# Mutating a minibinder against the molybdopterin synthase sulfur carrier subunit

The target was the molybdopterin synthase sulfur carrier subunit.

Target sequence: MTSIPKPPQGQFRVLYFAGASSFTGKDEEAWPAPLHLSKLFAELESKYPGIQAKILDSCLVTLNLDYVDVPDAGDANGPVIQEADEVAIIPPVSSG

Starting binder sequence: SLSLEERAKKAFARAAVILRRFAKSEENDDPEVVARAFAEMRRILLSGGFEEVRLEVNYEGDPYAKVIAKYRVGGREVEFELEERLKRR

Folding the sequences together gives this model.
């Protein structure tokens, strides 16, 4: 029997666009799953101090290509990011 | 039922991921690959409410691809822009 399954990753990917890539120094990164979406910004701030004020306050977030509103940290109503999910942090430049 | 702002944000976010996937493709300098990726992004952005869409690619120097998309609300123009460095083969 040759079934040596790949170990469960237990992780999801975060894609960093534009200024988020510059701030973190990375285009993408693996993070432990599961993680409630409402906790994502706090976890990012913990690893990359200053990212919330500089990047996350004005960014777009997608979960598996779907635009999502990131819930407040105490809000349990948002989605849970699962293993193999893809989250994109997209700080667009917008001007009026 | 989504507002124009929400539709536009959703469309731009999806186009941004397509741009990233294109930029990281080893085939990003194949004219047919460029045409398909750009057509897909344009379709998504226009259907999301953007009125003007500009897509650029430059293979010289530090190669990049860029999307610029604009819509109007209440007489104001709102512009979204994203640039991705192209992976070199």
């Amino acid at each position: 029997m040759t079934s040596i399954p790949k170990p469960p990753q237990g992780q999801f990917r975060v894609l960093y666009f534009a200024g988020a890539s510059s701030f973190t120094g990375k285009d993408e990164e693996a993070w432990p799953a599961p993680l409630h979406l409402s906790k994502l910004f706090a976890e990012l701030e913990s690893k990359y101090p200053g990212i919330q004020a500089k990047i996350l306050d004005s960014c777009l977030v997608t979960l598996n290509l779907d635009y999502v509103d990131v819930p407040d940290a105490g809000d349990a109503n948002g989605p849970v990011i699962q293993e193999a999910d893809e989250v994109a942090i997209i700080p667009p430049v917008s001007s009026g | 039922s989504l507002s124009l702002e929400e539709r536009a944000k959703k469309a731009f976010a999806r186009a941004a991921v397509i741009l990233r996937r294109f930029a990281k493709s080893e085939e990003n300098d194949d004219p047919e690959v460029v045409a398909r990726a750009f057509a897909e992004m344009r379709r998504i952005l226009l259907s999301g409410g953007f009125e003007e869409v500009r897509l650029e690619v430059n293979y010289e120097g530090d190669p990049y691809a860029k999307v610029i998309a604009k819509y109007r609300v209440g007489g104001r123009e709102v512009e979204f822009e994203l640039e991705e460095r192209l992976k070199r083969r």

All structures and changes in binding described here were computed predictions, with nothing measured at the bench.

## Design 1: K10R

The K10R form of the binder was predicted to grip the target more tightly than the starting design. Lys10, on the binder's first helix, lay against target Tyr67, and arginine kept that contact. Its flat guanidinium group may suit an aromatic ring better than lysine's amine does. The mutation was carried forward.

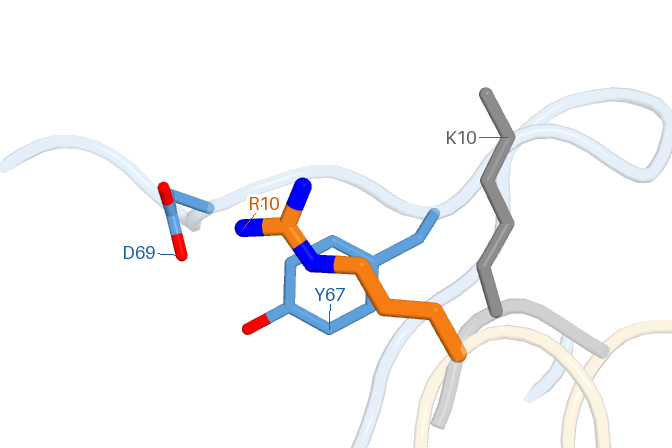
K10R beside target Tyr67 and Asp69, with the old side chain gray, the new one orange and target residues blue. Here and below, any dashes link polar atoms that lie close in one sampled model; the text follows the consensus of the predictions, so the two can differ.

## Design 2: K24E+V78Q+F80L

Binding computed for K24E+V78Q+F80L was weaker than with K10R alone. Reversing the charge on helix 1 traded Lys24's salt bridge to target Asp27 for one to target Arg13, and brought like charges together at target Glu28. On the binder's third strand, Gln78 lost valine's faint contact with target Ser94 and Ser95, while Leu80 only grazed the Ser94 that phenylalanine had rested on. Repulsion and looser packing could both have contributed.

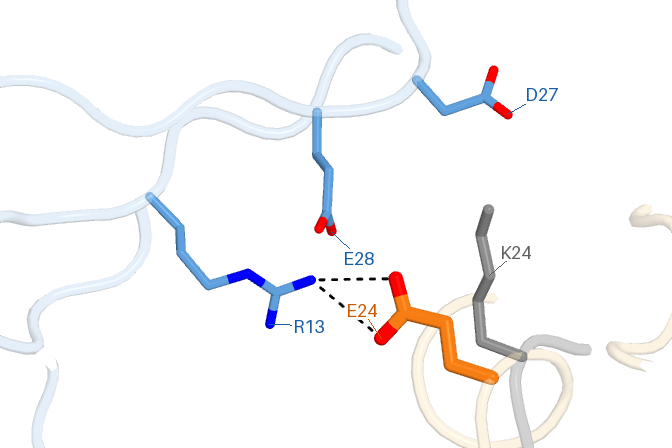
K24E among target Arg13, Asp27 and Glu28.

## Design 3: K9F+V17L+S25R

The K9F+V17L+S25R variant showed far poorer predicted binding. On helix 1, Lys9 had leaned on target Leu60 and Val17 on target Phe17 and Leu65, while Ser25 in the following loop had hydrogen-bonded to target Thr2. The variant could not be placed reliably on the target, so the loss could not be traced to any one replacement.

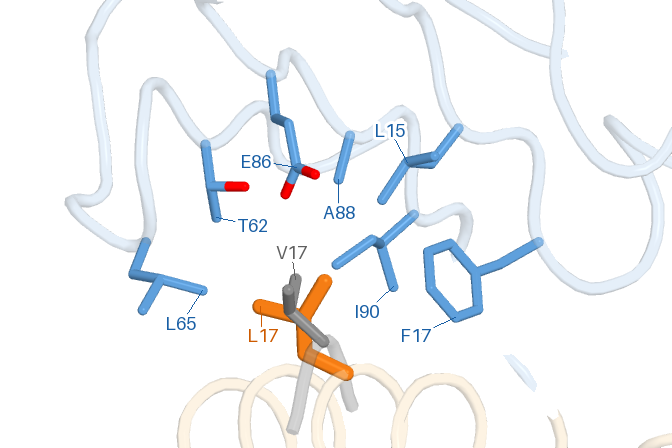
V17L amid target residues including Phe17, Thr62 and Leu65.

## Design 4: E27M+E79Q+E81D

The modelled complex with the E27M+E79Q+E81D variant held about as tightly as the best design so far, and the mutations were not kept. Met27 gave up the binder loop's contact between Glu27 and target Thr2. On strand 3, Gln79 and Asp81 retained their hydrogen bonds to target Ser95 and Val93. Those bonds joined backbone to backbone, which probably explains why they survived new side chains.

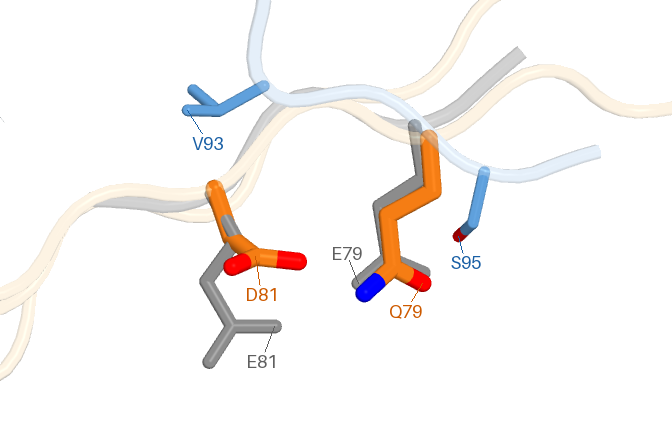
E79Q and E81D alongside target Val93 and Ser95.

## Design 5: F12N+E26A+E27S

Predicted affinity after F12N+E26A+E27S stood below that of the best design so far. Phe12 on helix 1 had packed against target Val93, which the smaller, polar asparagine scarcely reached. In the loop, Ala26 and Ser27 only brushed target Thr2, Glu27's former partner. Binder Ala13 gained contact with target Ile90, but Lys9 lost target Leu60 and Leu82 lost target Phe17, suggesting a net loss of hydrophobic packing.

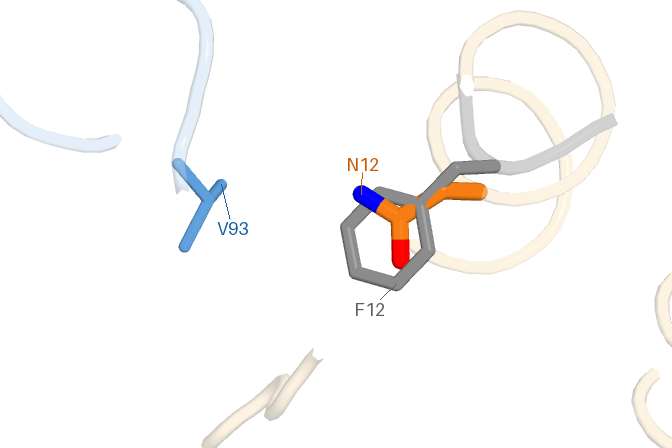
F12N next to target Val93.

## Design 6: I18S+E81Q+E84A

With I18S+E81Q+E84A, the binder was expected to grip less tightly. Ser18 and Ala84 lost marginal contacts with target Leu65 and Phe17, while Gln81 kept its backbone bond to target Val93 and added packing there. Binder Arg20 gained target Leu15 and a salt bridge to Glu28, but lost its bond to the target's Tyr16 backbone. Binder Arg21 let go of target Leu65 and Glu86. This rearrangement may have cost more than it returned.

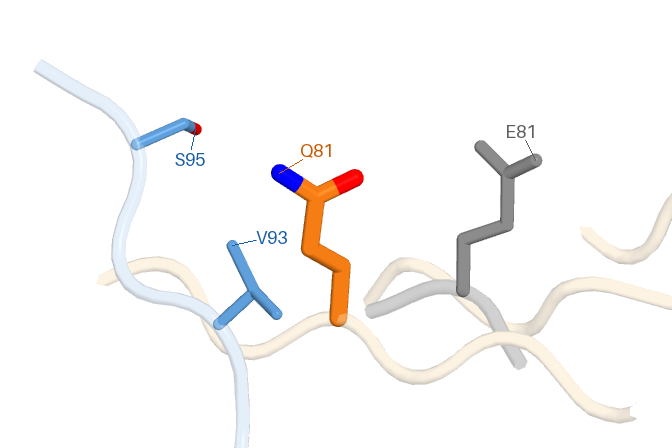
E81Q with target Val93 and Ser95.

## Design 7: R14A+V17M

For R14A+V17M, the computation gave weaker binding. Both sites lay on helix 1, where Arg14 had skimmed target Leu65 and Asp66, and Val17 had sat against target Phe17 and Leu65. Methionine's long, flexible chain may have fitted that patch poorly, or the arginine may have mattered more than it appeared to. No dependable model of the complex emerged to settle this.

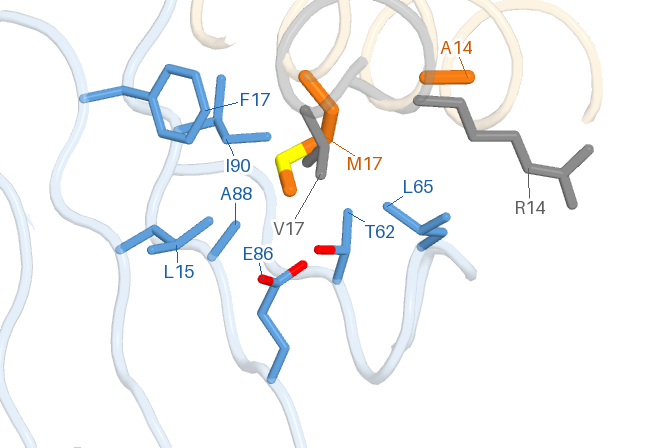
V17M and R14A with target residues including Phe17, Thr62 and Leu65.

## Design 8: R20V+R21S+R76T

The R20V+R21S+R76T variant showed much poorer binding in the prediction, and its position on the target was uncertain. Binder Arg20 had hydrogen-bonded to the backbone of target Tyr16 and Asp27 and lain against Phe17. Binder Arg21 had contacted target Ile4 and Leu65 and paired with Glu86. Valine and serine lack the reach and charge for these roles, which probably mattered more than Arg76's glancing contact with target Gly96.

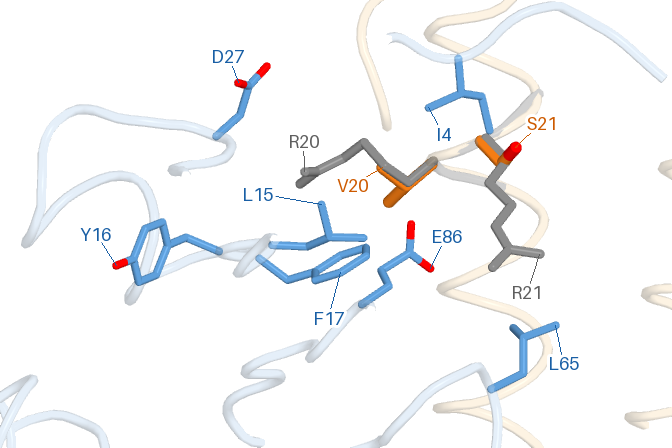
R20V and R21S, laid onto the earlier design's pose, near target Tyr16, Phe17, Asp27 and Glu86.

## Design 9: F80L

The complex with the F80L variant was predicted to hold less tightly than the best design so far. Leucine still met target Ser94 from strand 3, so the contacts alone did not explain the drop. A broad ring may cover that stretch better or brace the binder's own fold. This mutation could thus account for some of the loss in design 2.

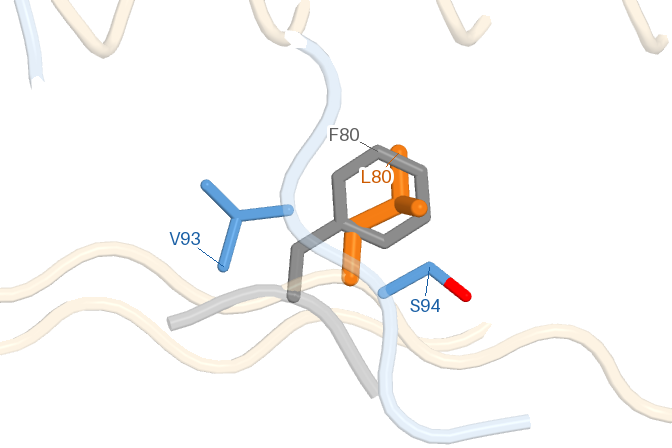
F80L beside target Val93 and Ser94.

## Design 10: R10E+A16E+R21P

Computed affinity after R10E+A16E+R21P fell far below that of the best design so far, with no trustworthy bound arrangement. Glu10 replaced the favorable arginine at target Tyr67, and Glu16 put a charge where alanine had nestled against target Phe17 and Ile90. Pro21 removed the side chain that paired with target Glu86 and probably distorted helix 1. Any of these might have been enough.

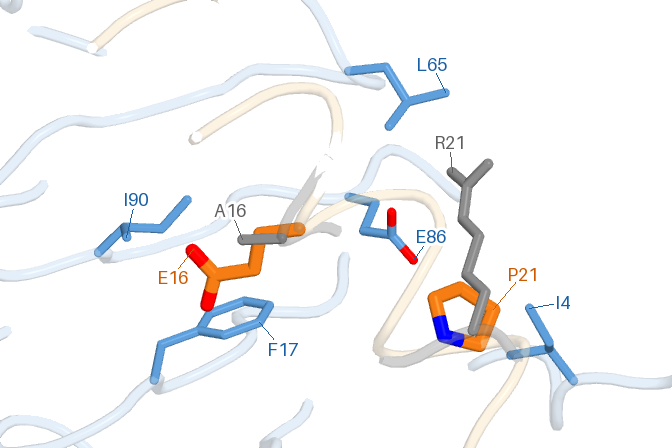
R21P and A16E, laid onto the earlier design's pose, near target Phe17, Leu65, Glu86 and Ile90.

## Design 11: F12I+R20P

The F12I+R20P binder had a far looser predicted grip and could not be confidently positioned. Ile12 replaced the ring that had met target Val93. Pro20 could not reproduce arginine's hydrogen bonds to target Tyr16 and Asp27 and, lacking an amide hydrogen, probably disrupted the binder's helix too.

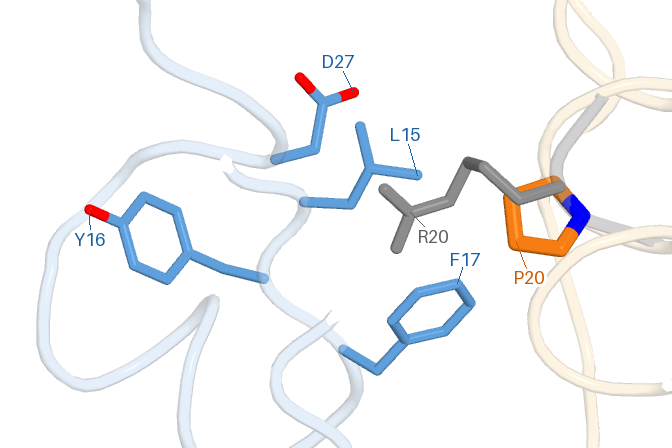
R20P, laid onto the earlier design's pose, near target Leu15, Tyr16, Phe17 and Asp27.

## Design 12: A13I

Much weaker binding was computed for A13I. The methyl group of Ala13 had tucked against target Leu60, and with isoleucine the binding geometry became uncertain. The likeliest reading is that helix 1 approached the target too closely here to admit a bulky, branched side chain, even a hydrophobic one.

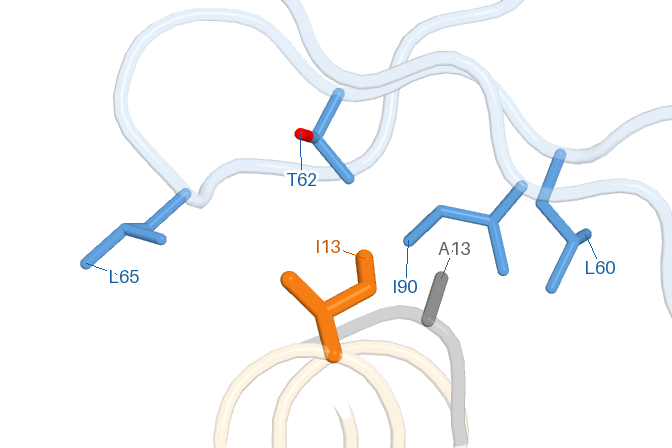
A13I among target Leu60, Thr62, Leu65 and Ile90.

## Design 13: V67M+E79T

The V67M+E79T variant showed better predicted binding. Binder position 67, on strand 2, made no lasting target contact before or after. Thr79 kept the backbone bond to target Ser95, and nearby Arg76 settled against target Gly96. Threonine favors strands and may have steadied this pairing, although an internal effect of Met67 was also possible. Both mutations joined K10R in the best design so far.

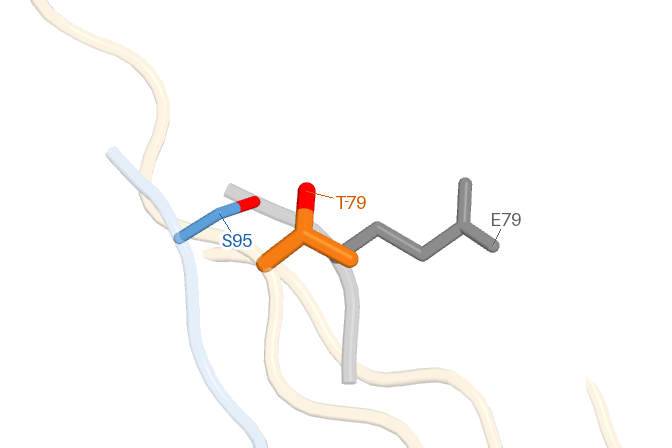
E79T opposite target Ser95.

## Design 14: E32V+V57L

The modelled E32V+V57L complex held far less tightly than the new best design so far. Neither binder site, on helix 2 and strand 1 respectively, engaged the target before or after. Binder Arg14 even gained a hydrogen bond to the target's Leu65 backbone, and Val17 gained contact with target Phe17. The contacts did not explain the loss, which may have arisen within the binder's fold.

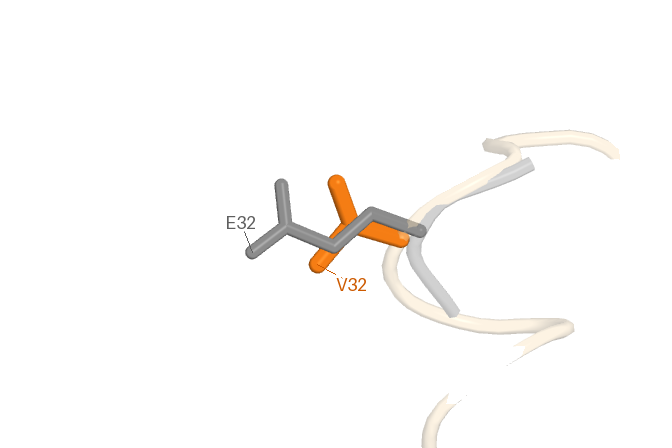
E32V, with no target residue close enough to be drawn.

## Design 15: R10F+F80Y

Expected affinity after R10F+F80Y stood far below that of the best design so far. Phe10 still lay on target Tyr67, and Tyr80 reached target Pro92 as well as Ser94. Binder Arg21, Lys24 and Glu81 added packing on target Ile4, Asp27 and Val93, so the contacts offered no explanation. Losing arginine's charge or accommodating tyrosine's hydroxyl may have been costly.

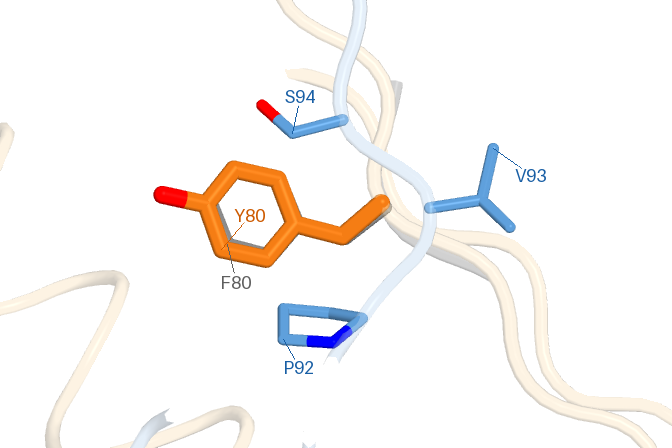
F80Y against target Pro92, Val93 and Ser94.

## Design 16: V78E+T79V

The V78E+T79V form was predicted to grip far less tightly. Glu78 made a hydrogen bond to target Ser94, which valine had only grazed, and Val79 preserved the backbone bond to target Ser95, but Arg76 came off target Gly96. Glutamate is a poorer strand former than valine, so strand 3 may have loosened despite the new bond.

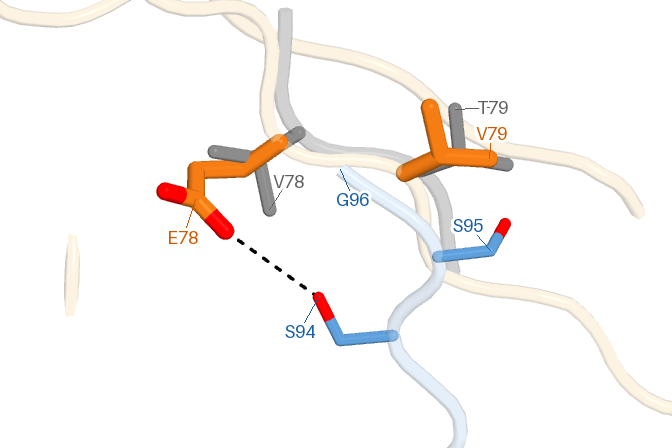
T79V and V78E along target Ser94, Ser95 and Gly96.

## Design 17: A13E+R20I+T79S

The computation for A13E+R20I+T79S gave much weaker binding and no reliable placement. Glu13 put bulk and charge where alanine had met target Leu60, and Ile20 had no side-chain donors for target Tyr16 and Asp27. Ser79 could in principle still bond to target Ser95 through its backbone, making the helix mutations the likelier causes.

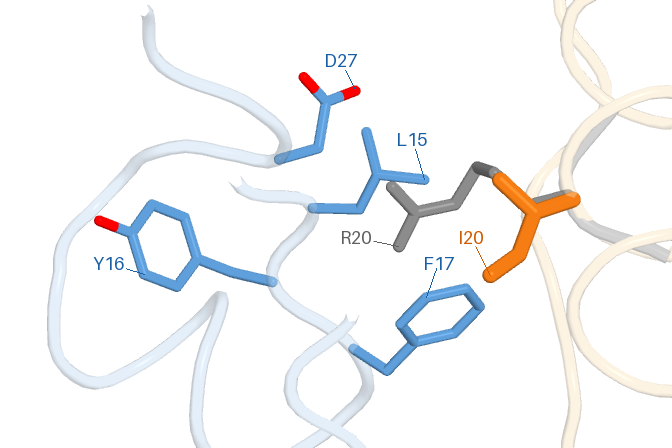
R20I, laid onto the earlier design's pose, near target Leu15, Tyr16, Phe17 and Asp27.

## Design 18: V17L+E26D+R85K

The V17L+E26D+R85K variant showed far better predicted binding, and all three mutations were kept. Where Val17 had contacted target Leu65, leucine also reached target Phe17 and Thr62. Binder Lys9 gained target Tyr67, and Phe12 gained target Leu60 and Pro92, although Arg21 lost target Leu65 and Glu86, and Leu82 lost target Phe17.

The binder's Asp26 and Lys85, like their predecessors, made no persistent target contact, so leucine filling the hydrophobic patch was the most plausible cause, though never tested alone. That would put the loss in design 3 down to K9F, S25R or their combination with it.

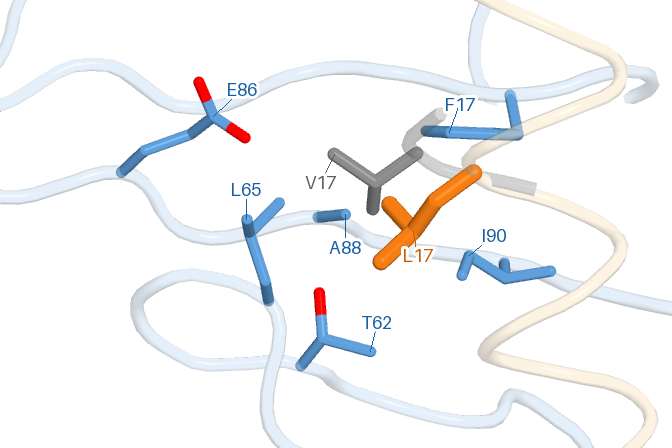
V17L with target residues including Phe17, Thr62 and Leu65.

## The resulting binder and what the target wants

The best design overall was design 18, carrying K10R+V17L+E26D+V67M+E79T+R85K. It was predicted to bind far better than the start, with a confidently modelled interface.

Final binder sequence: SLSLEERAKRAFARAALILRRFAKSDENDDPEVVARAFAEMRRILLSGGFEEVRLEVNYEGDPYAKMIAKYRVGGREVTFELEEKLKRR

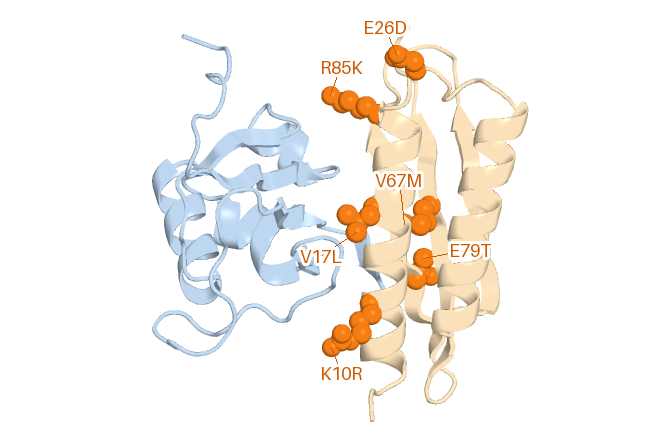
The whole final complex, with the target pale blue, the binder pale orange and side chains that differ from the start as orange spheres.

The predictions favored a helix fitted closely to the target's Phe17, Leu60, Leu65 and Ile90. On the binder, that meant small alanines at 13 and 16, leucine at 17 and an aromatic ring at 12. Long, basic side chains lined this patch: Lys9 and Arg10 on target Tyr67, Arg20 bonded to the backbone of target Tyr16 and Asp27, and Lys24 paired with that same aspartate.

They also favored a binder strand running along the target's tail, with backbone bonds from positions 79 and 81 to target Ser95 and Val93. Those two positions tolerated some side-chain variation, whereas position 80 preferred phenylalanine to leucine.

The predictions argued against bulk at binder position 13 and, from combined mutations only, against losing Arg20, putting proline in helix 1, or placing acids at 10, 13, 16, 24 or 78. Added contacts alone were no assurance of tighter predicted binding.